# Shaping a nanobody against a DUF503 protein

An aspartate, set in a helix beside a leucine and an asparagine, marks this site on the DUF503 domain-containing protein from Peptococcus. The binder is a nanobody (VHH). All binding effects here are inferred from computed structures of the complex, and nothing is measured.

Target sequence: MTLFYLELQGTLPMAESLKEKRMPLESLKASLKRHYNVSVLEVGDRDKWQVALIGIAGLAGSDAQADRSMDDIINHADLNWPGDIRVQDRIFLL

Starting nanobody: QVQLQESGGGLVAAGGSLRLSCAASGNISSAKVVGWYRQAPGKERELVASITRGDITYYADSVKGRFTISRDNAKNTVYLAMASLKPEDTAVYYCAAVYRKPGATPYSSSGVETYWGQGTQVTVSS

Backbone model:
């Protein structure tokens, strides 16, 4: 059993208000929770509209499964985020 | 370098319809997001609609149910279908596209570039 933590920075070059940040952020959180067995929170930069810092935690049956899950989550976020996605941290929390 | 050209603007009566086009010189299917903004005189520019590479769409509350964004990768073009137009929709409409810089990945020192069109006027008469 592996506990993992993934931290992503999502930029929002098209956002011109905090409201325009909230829409894609809530959409991504919902889609991640729906497709993956994870908890998702904004963990920093809450007062900035052009960047979101997103923390994602989950469980996997092994380190190998955790790595695959994190890769899938990163690809999902990258495909569906209206801006750049950057991996800030990916770690095992055991 | 990507160039964007809007077309399809004009004068239309209230309740009417228009379709805006945004033709890209670069491969539009690789854009992270393509969107439409509008700016009326004396007002701040606002995001109207956008579509991600994964086909997730976003709409401003003021246009939901009346406007539809779509992408035609074969024609390298993004469209904004506007129905049930109101005088409040009068604005200059701008296309914008966000591309990942060449060689960038989520793991690298990366970034995006945003490209803007010159705008097309939409005027909705009473």
């Amino acid at each position: 059993m592996t506990l993992f933590y993934l931290e992503l920075q999502g930029t929002l070059p098209m956002a011109e208000s905090l409201k325009e940040k909230r829409m894609p952020l809530e959409s991504l959180k919902a889609s991640l929770k729906r497709h993956y067995n994870v908890s998702v929170l904004e963990v920093g930069d809450r007062d900035k509209w052009q960047v979101a810092l997103i923390g994602i935690a989950g469980l996997a049956g092994s380190d190998a499964q955790a790595d695959r899950s994190m890769d899938d989550i990163i690809n999902h976020a990258d495909l569906n985020w209206p801006g750049d996605i950057r991996v800030q941290d990916r770690i095992f929390l055991l | 370098q990507v160039q964007l050209q809007e077309s399809g603007g004009g004068l239309v009566a209230a309740g009417g319809s228009l379709r805006l086009s945004c033709a890209a010189s670069g491969n539009i299917s690789s854009a992270k997001v393509v969107g439409w903004y509008r700016q009326a005189p004396g007002k701040e520019r606002e995001l109207v609609a956008s579509i991600t590479r994964g086909d997730i769409t976003y709409y401003a509350d003021s246009v939901k149910g009346r406007f539809t964004i779509s992408r035609d990768n074969a024609k390298n073009t993004v469209y904004l279908a506007m129905a049930s137009l109101k005088p409040e929709d009068t604005a200059v409409y701008y296309c914008a596209a966000v591309y990942r810089k060449p060689g960038a990945t989520p793991y690298s020192s990366s970034g995006v570039e945003t490209y803007w069109g010159q705008g097309t006027q939409v005027t909705v008469s009473s």

Numbering is sequential along each chain, rather than by an antibody scheme. Initially, binder K32 and R100 form salt bridges with that aspartate, target D78. CDR2 lies against target L79 and N80, CDR3 reaches target I74 and V87, and the framework meets target M14, E16, K19 and E20. Each trial alters the binder and is compared with the best design so far.

## 1. Y58→M/R100→V

Y58→M/R100→V is predicted to strongly disfavor complex formation. In CDR2, Y58 rests on target M23 and P24, while CDR3's R100 pairs with target D78 and D84. The variant has no reliable pose. Valine cannot form salt bridges, a plausible cause, but the two substitutions are not separated.

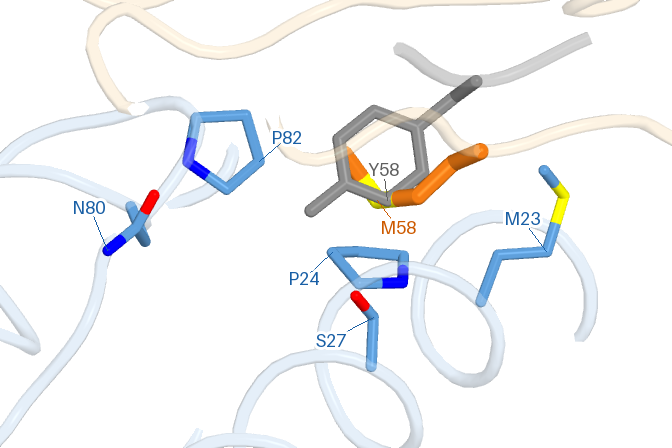
Y58→M near target M23 and P24, with the old side chain gray, the new one orange and target residues blue. Dashes in these pictures mark polar contacts in a single prediction; the description keeps to bonds found in a majority of the models.

## 2. P106→L/G111→P

The computed verdict on P106→L/G111→P is a large loss in affinity. In CDR3, P106 nestles against target I74, D78 and I85 and shares a backbone hydrogen bond with V87, while G111 grazes target D84. No dependable pose emerges. Removing one proline and introducing another could reshape the loop.

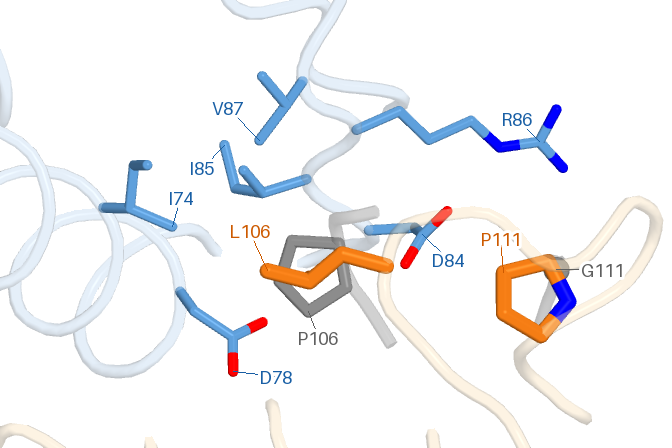
P106→L/G111→P near target I74, D78, D84 and V87.

## 3. A96→T

With A96→T, the modelled complex seems more loosely bound. A96, at the base of CDR3, only brushes target M14, yet the variant cannot be placed with confidence. A branched side chain may crowd the loop's base, though so faint a contact explains little.

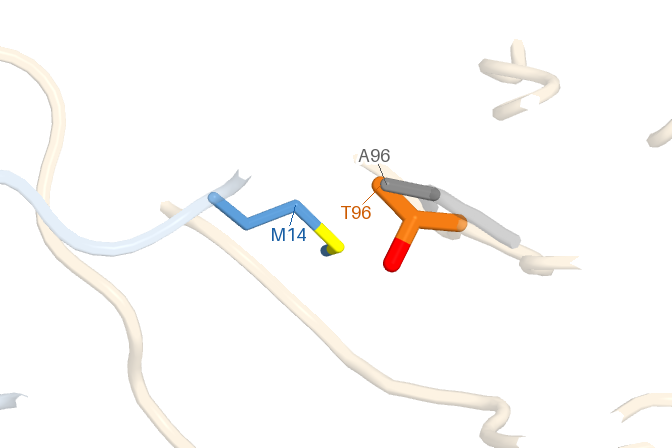
A96→T near target M14.

## 4. P106→L/G111→L

P106→L/G111→L is expected to hinder complex formation severely, again leaving no credible pose. Both CDR3 pairs remove the proline that fits against target I74, D78 and I85. Both also replace the flexible glycine, so either change could be responsible.

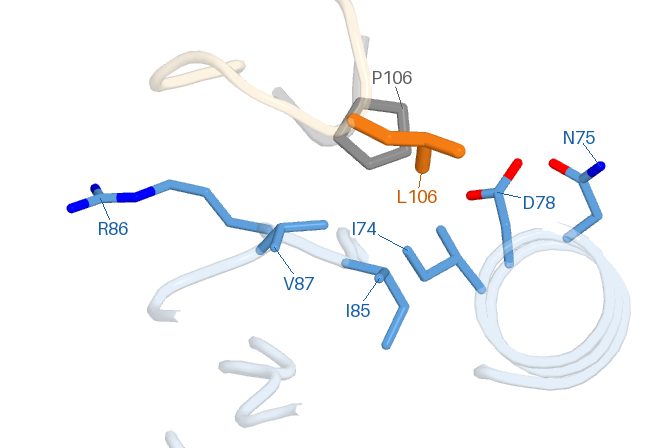
P106→L near target I74, D78, I85 and V87.

## 5. R53→N/Y59→S

The prediction for R53→N/Y59→S is a gain in affinity. Both CDR2 positions keep their roles, with N53 against target L79 and S59 skimming target M23. Elsewhere, binder L47 and Y58 pick up target M14 and P82, respectively, while binder Y107 loses its hydrogen bond to target R90. The benefit may be indirect and cannot be assigned to either substitution. Both are carried forward.

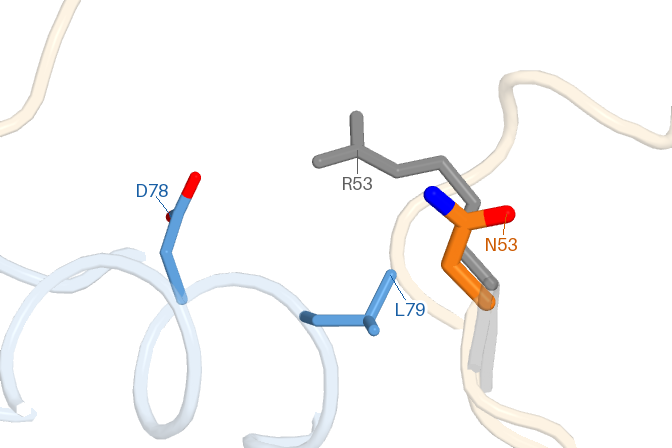
R53→N near target D78 and L79.

## 6. Y107→L

With Y107→L, the predicted complex seems just as tightly bound. This CDR3 tyrosine hydrogen-bonds to target D71 and leans on I74 and V87, whereas leucine keeps only the V87 contact. The ring and hydroxyl apparently add little net benefit. Tyrosine stays.

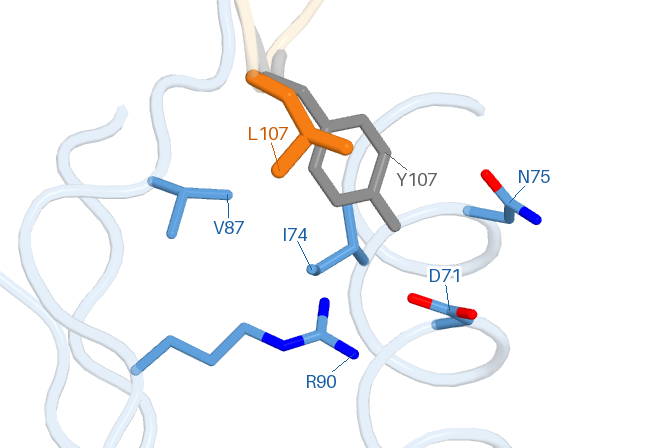
Y107→L near target D71, I74 and V87.

## 7. N53→E

N53→E is predicted to favor complex formation. The CDR2 glutamate still lies on target L79 and adds a backbone hydrogen bond with it. Binder T52 now hydrogen-bonds to target N80, and binder Y107 regains target R90, although binder V33 and Y37 lose contacts with target M14. No salt bridge to E53 appears, so better seating of the loop is a likelier explanation than charge pairing. E53 is kept.

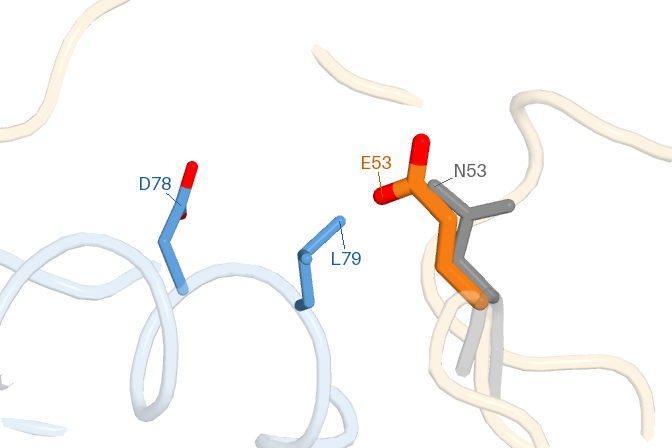
N53→E near target D78 and L79.

## 8. K32→N/V33→M

For K32→N/V33→M, the models suggest a loss in affinity. In CDR1, asparagine retains lysine's hydrogen bond to the target G83 backbone but gives up both the salt bridge and the hydrogen bond to D78. M33 touches target M14 as well as valine's partner, P82. The lost charge pair may outweigh that extra packing, although neither substitution is tested alone.

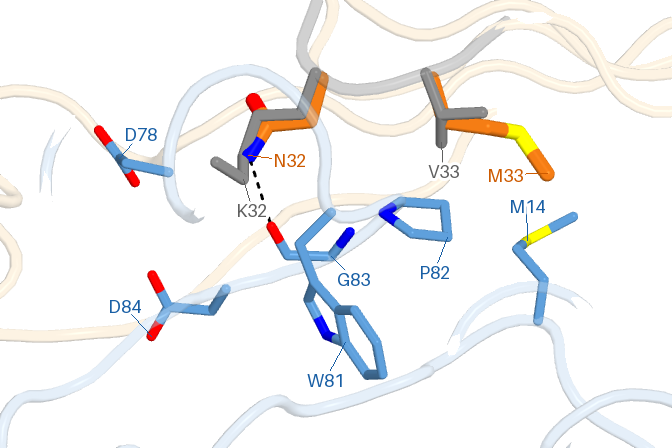
K32→N/V33→M near target M14, D78, P82 and G83.

## 9. Y58→M

With Y58→M, the modelled complex seems more tightly bound. By now this CDR2 tyrosine packs only against target M23, whereas methionine spans M23, P24 and S27. A flexible, nonpolar chain probably follows the helix surface better than a rigid ring. M58 is kept. This also casts suspicion on R100→V in trial 1, although the background has since changed.

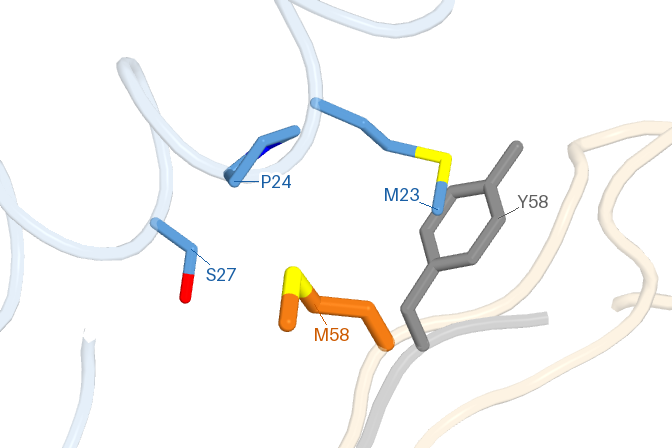
Y58→M near target M23, P24 and S27.

## 10. I56→K/S108→A

I56→K/S108→A is computed to strongly disfavor binding. In CDR2, lysine preserves isoleucine's contact with target N80 but brings a positive charge close to target R34, and binder M58 loses target S27. CDR3 position 108 has no lasting target contact as either residue. Repulsion is the natural suspect, though the pair leaves this unproven.

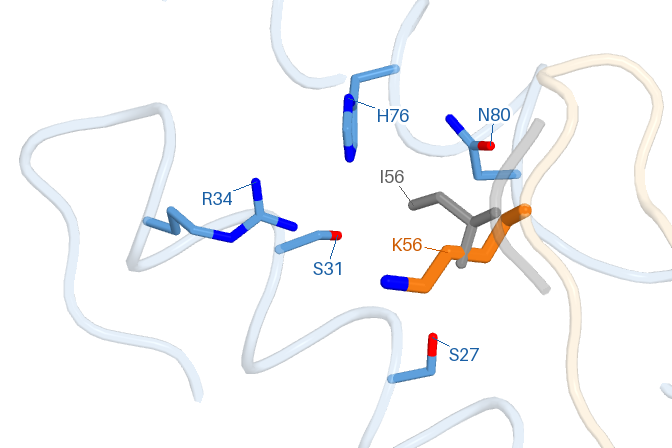
I56→K near target R34 and N80.

## 11. G54→D/S109→I

The expected result of G54→D/S109→I is a steep fall in affinity. In CDR2, aspartate packs against target L79 and N80 and hydrogen-bonds to N80, but glycine's backbone bond to L79 disappears. CDR3 position 109 just grazes target R86 either way. Glycine may permit a backbone shape that matters more than the added contacts, though I109 could also contribute.

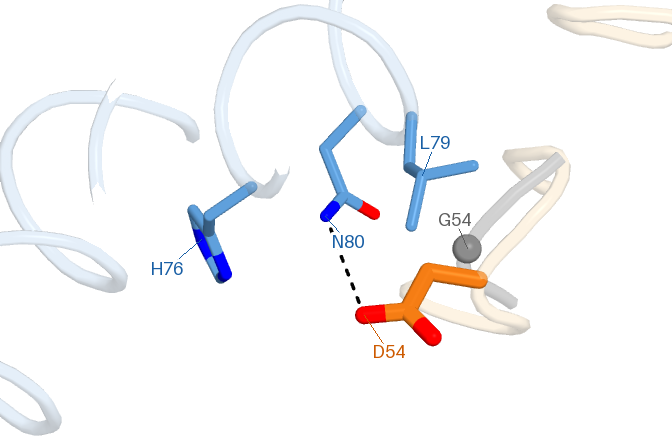
G54→D near target L79 and N80.

## 12. K101→P

With K101→P, the predicted complex seems more loosely bound. Neither residue holds a steady target contact from this CDR3 position. However, binder K32 loses its hydrogen bond to target G83, and binder T52 trades its bond to target N80 for one to the L79 backbone. Proline's constraint on the loop may shift the wider interface.

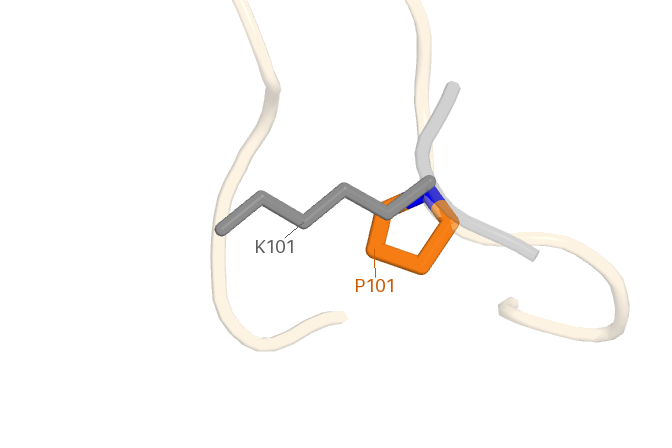
K101→P, with no target residue close enough to draw.

## 13. S110→E/V112→T

S110→E/V112→T is predicted to leave complex formation essentially unaffected. In CDR3, glutamate, like serine, finds no stable partner, and threonine rests on target D84 as the similarly shaped valine does. Neither substitution is kept.

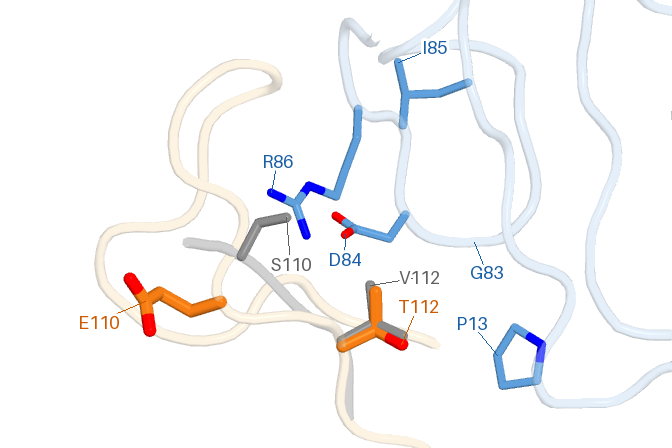
S110→E/V112→T near target D84 and R86.

## 14. V33→A/S110→F

The modelled effect of V33→A/S110→F is a gain in affinity. In CDR1, alanine maintains valine's contact with target P82. In CDR3, phenylalanine packs against target R86, where serine had no steady contact, and aromatic rings often suit arginine's flat charged group. Binder G111 also gains a backbone hydrogen bond to target D84, and binder R45 a salt bridge to target E20. The credit belongs to the pair, and both are kept.

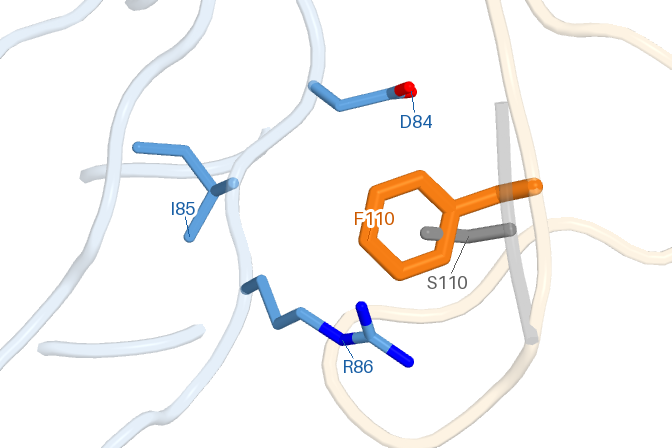
S110→F near target D84, I85 and R86.

## 15. T52→I/V112→P

With T52→I/V112→P, the computed complex seems far more loosely bound and has no trustworthy pose. Isoleucine lacks the hydroxyl that lets CDR2's T52 hydrogen-bond to target N80. Proline could distort CDR3 where V112 now meets target P13 and G83. Either might account for the result.

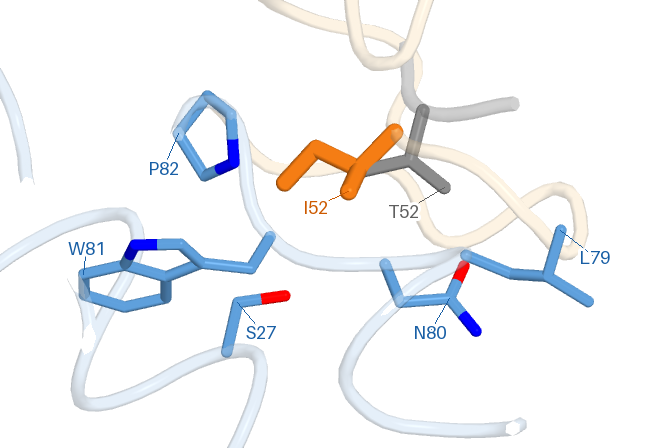
T52→I near target L79 and N80, with the variant laid onto the earlier design's pose.

## 16. T114→G

T114→G is expected to make little difference to complex formation. The CDR3 threonine packs against target M14, which glycine scarcely reaches. Binder F110 also loses target R86, while binder V112 regains target D84. The lost contacts appear dispensable or compensated, which cautions against crediting F110 alone in trial 14. T114 stays.

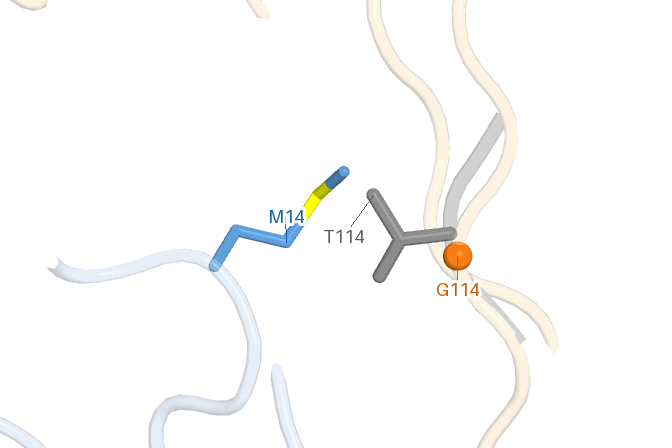
T114→G near target M14.

## 17. Y107→G

The prediction for Y107→G is no real difference in affinity. Tyrosine's packing on target V87 and hydrogen bond to R90 give way to a backbone hydrogen bond with V87, and binder P106 loses target I74 and I85. As with leucine, CDR3 seems to tolerate losing this ring. Y107 stays.

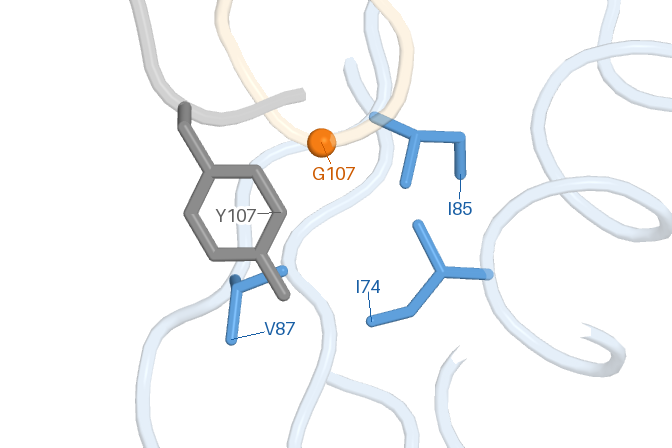
Y107→G near target I74, I85 and V87, with the old binder laid onto the new pose.

## The resulting design

The best design overall comes from trial 14 and carries V33→A/R53→E/Y58→M/Y59→S/S110→F. It has a confidently modelled interface and is predicted to bind far better than the starting nanobody.

Final nanobody: QVQLQESGGGLVAAGGSLRLSCAASGNISSAKAVGWYRQAPGKERELVASITEGDITMSADSVKGRFTISRDNAKNTVYLAMASLKPEDTAVYYCAAVYRKPGATPYSSFGVETYWGQGTQVTVSS

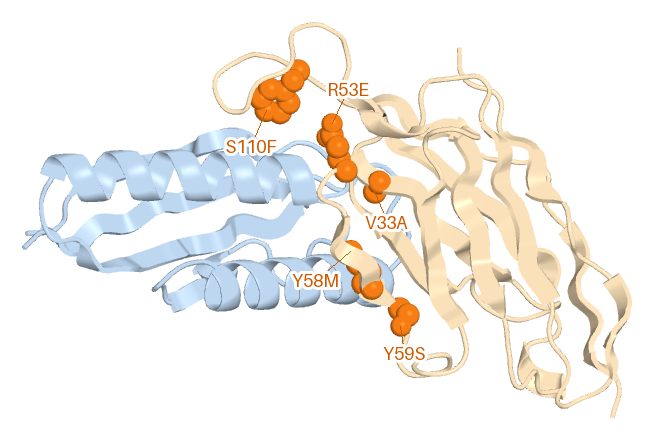
The whole final complex, with the target pale blue, the binder pale orange and side chains that differ from the start as orange spheres.

## What this target wants

The predictions favor positive charges at binder 32 and 100, facing target D78, and a CDR2 seated closely on target L79 and N80. That loop does best with threonine at 52, glutamate at 53, glycine at 54 and isoleucine at 56. Binder 58 favors flexible, nonpolar methionine along target M23, P24 and S27. The clearest evidence is for 53 and 58, where substitutions are made alone.

In CDR3, the models support keeping P106 and G111. A small residue at binder 33 paired with an aromatic one at 110 is also favored, while 107 and 114 are permissive. The predictions argue against threonine at binder 96 and proline at 101 and, on the weaker evidence of paired substitutions, against proline at 111 or 112 and a positive charge at 56 near target R34.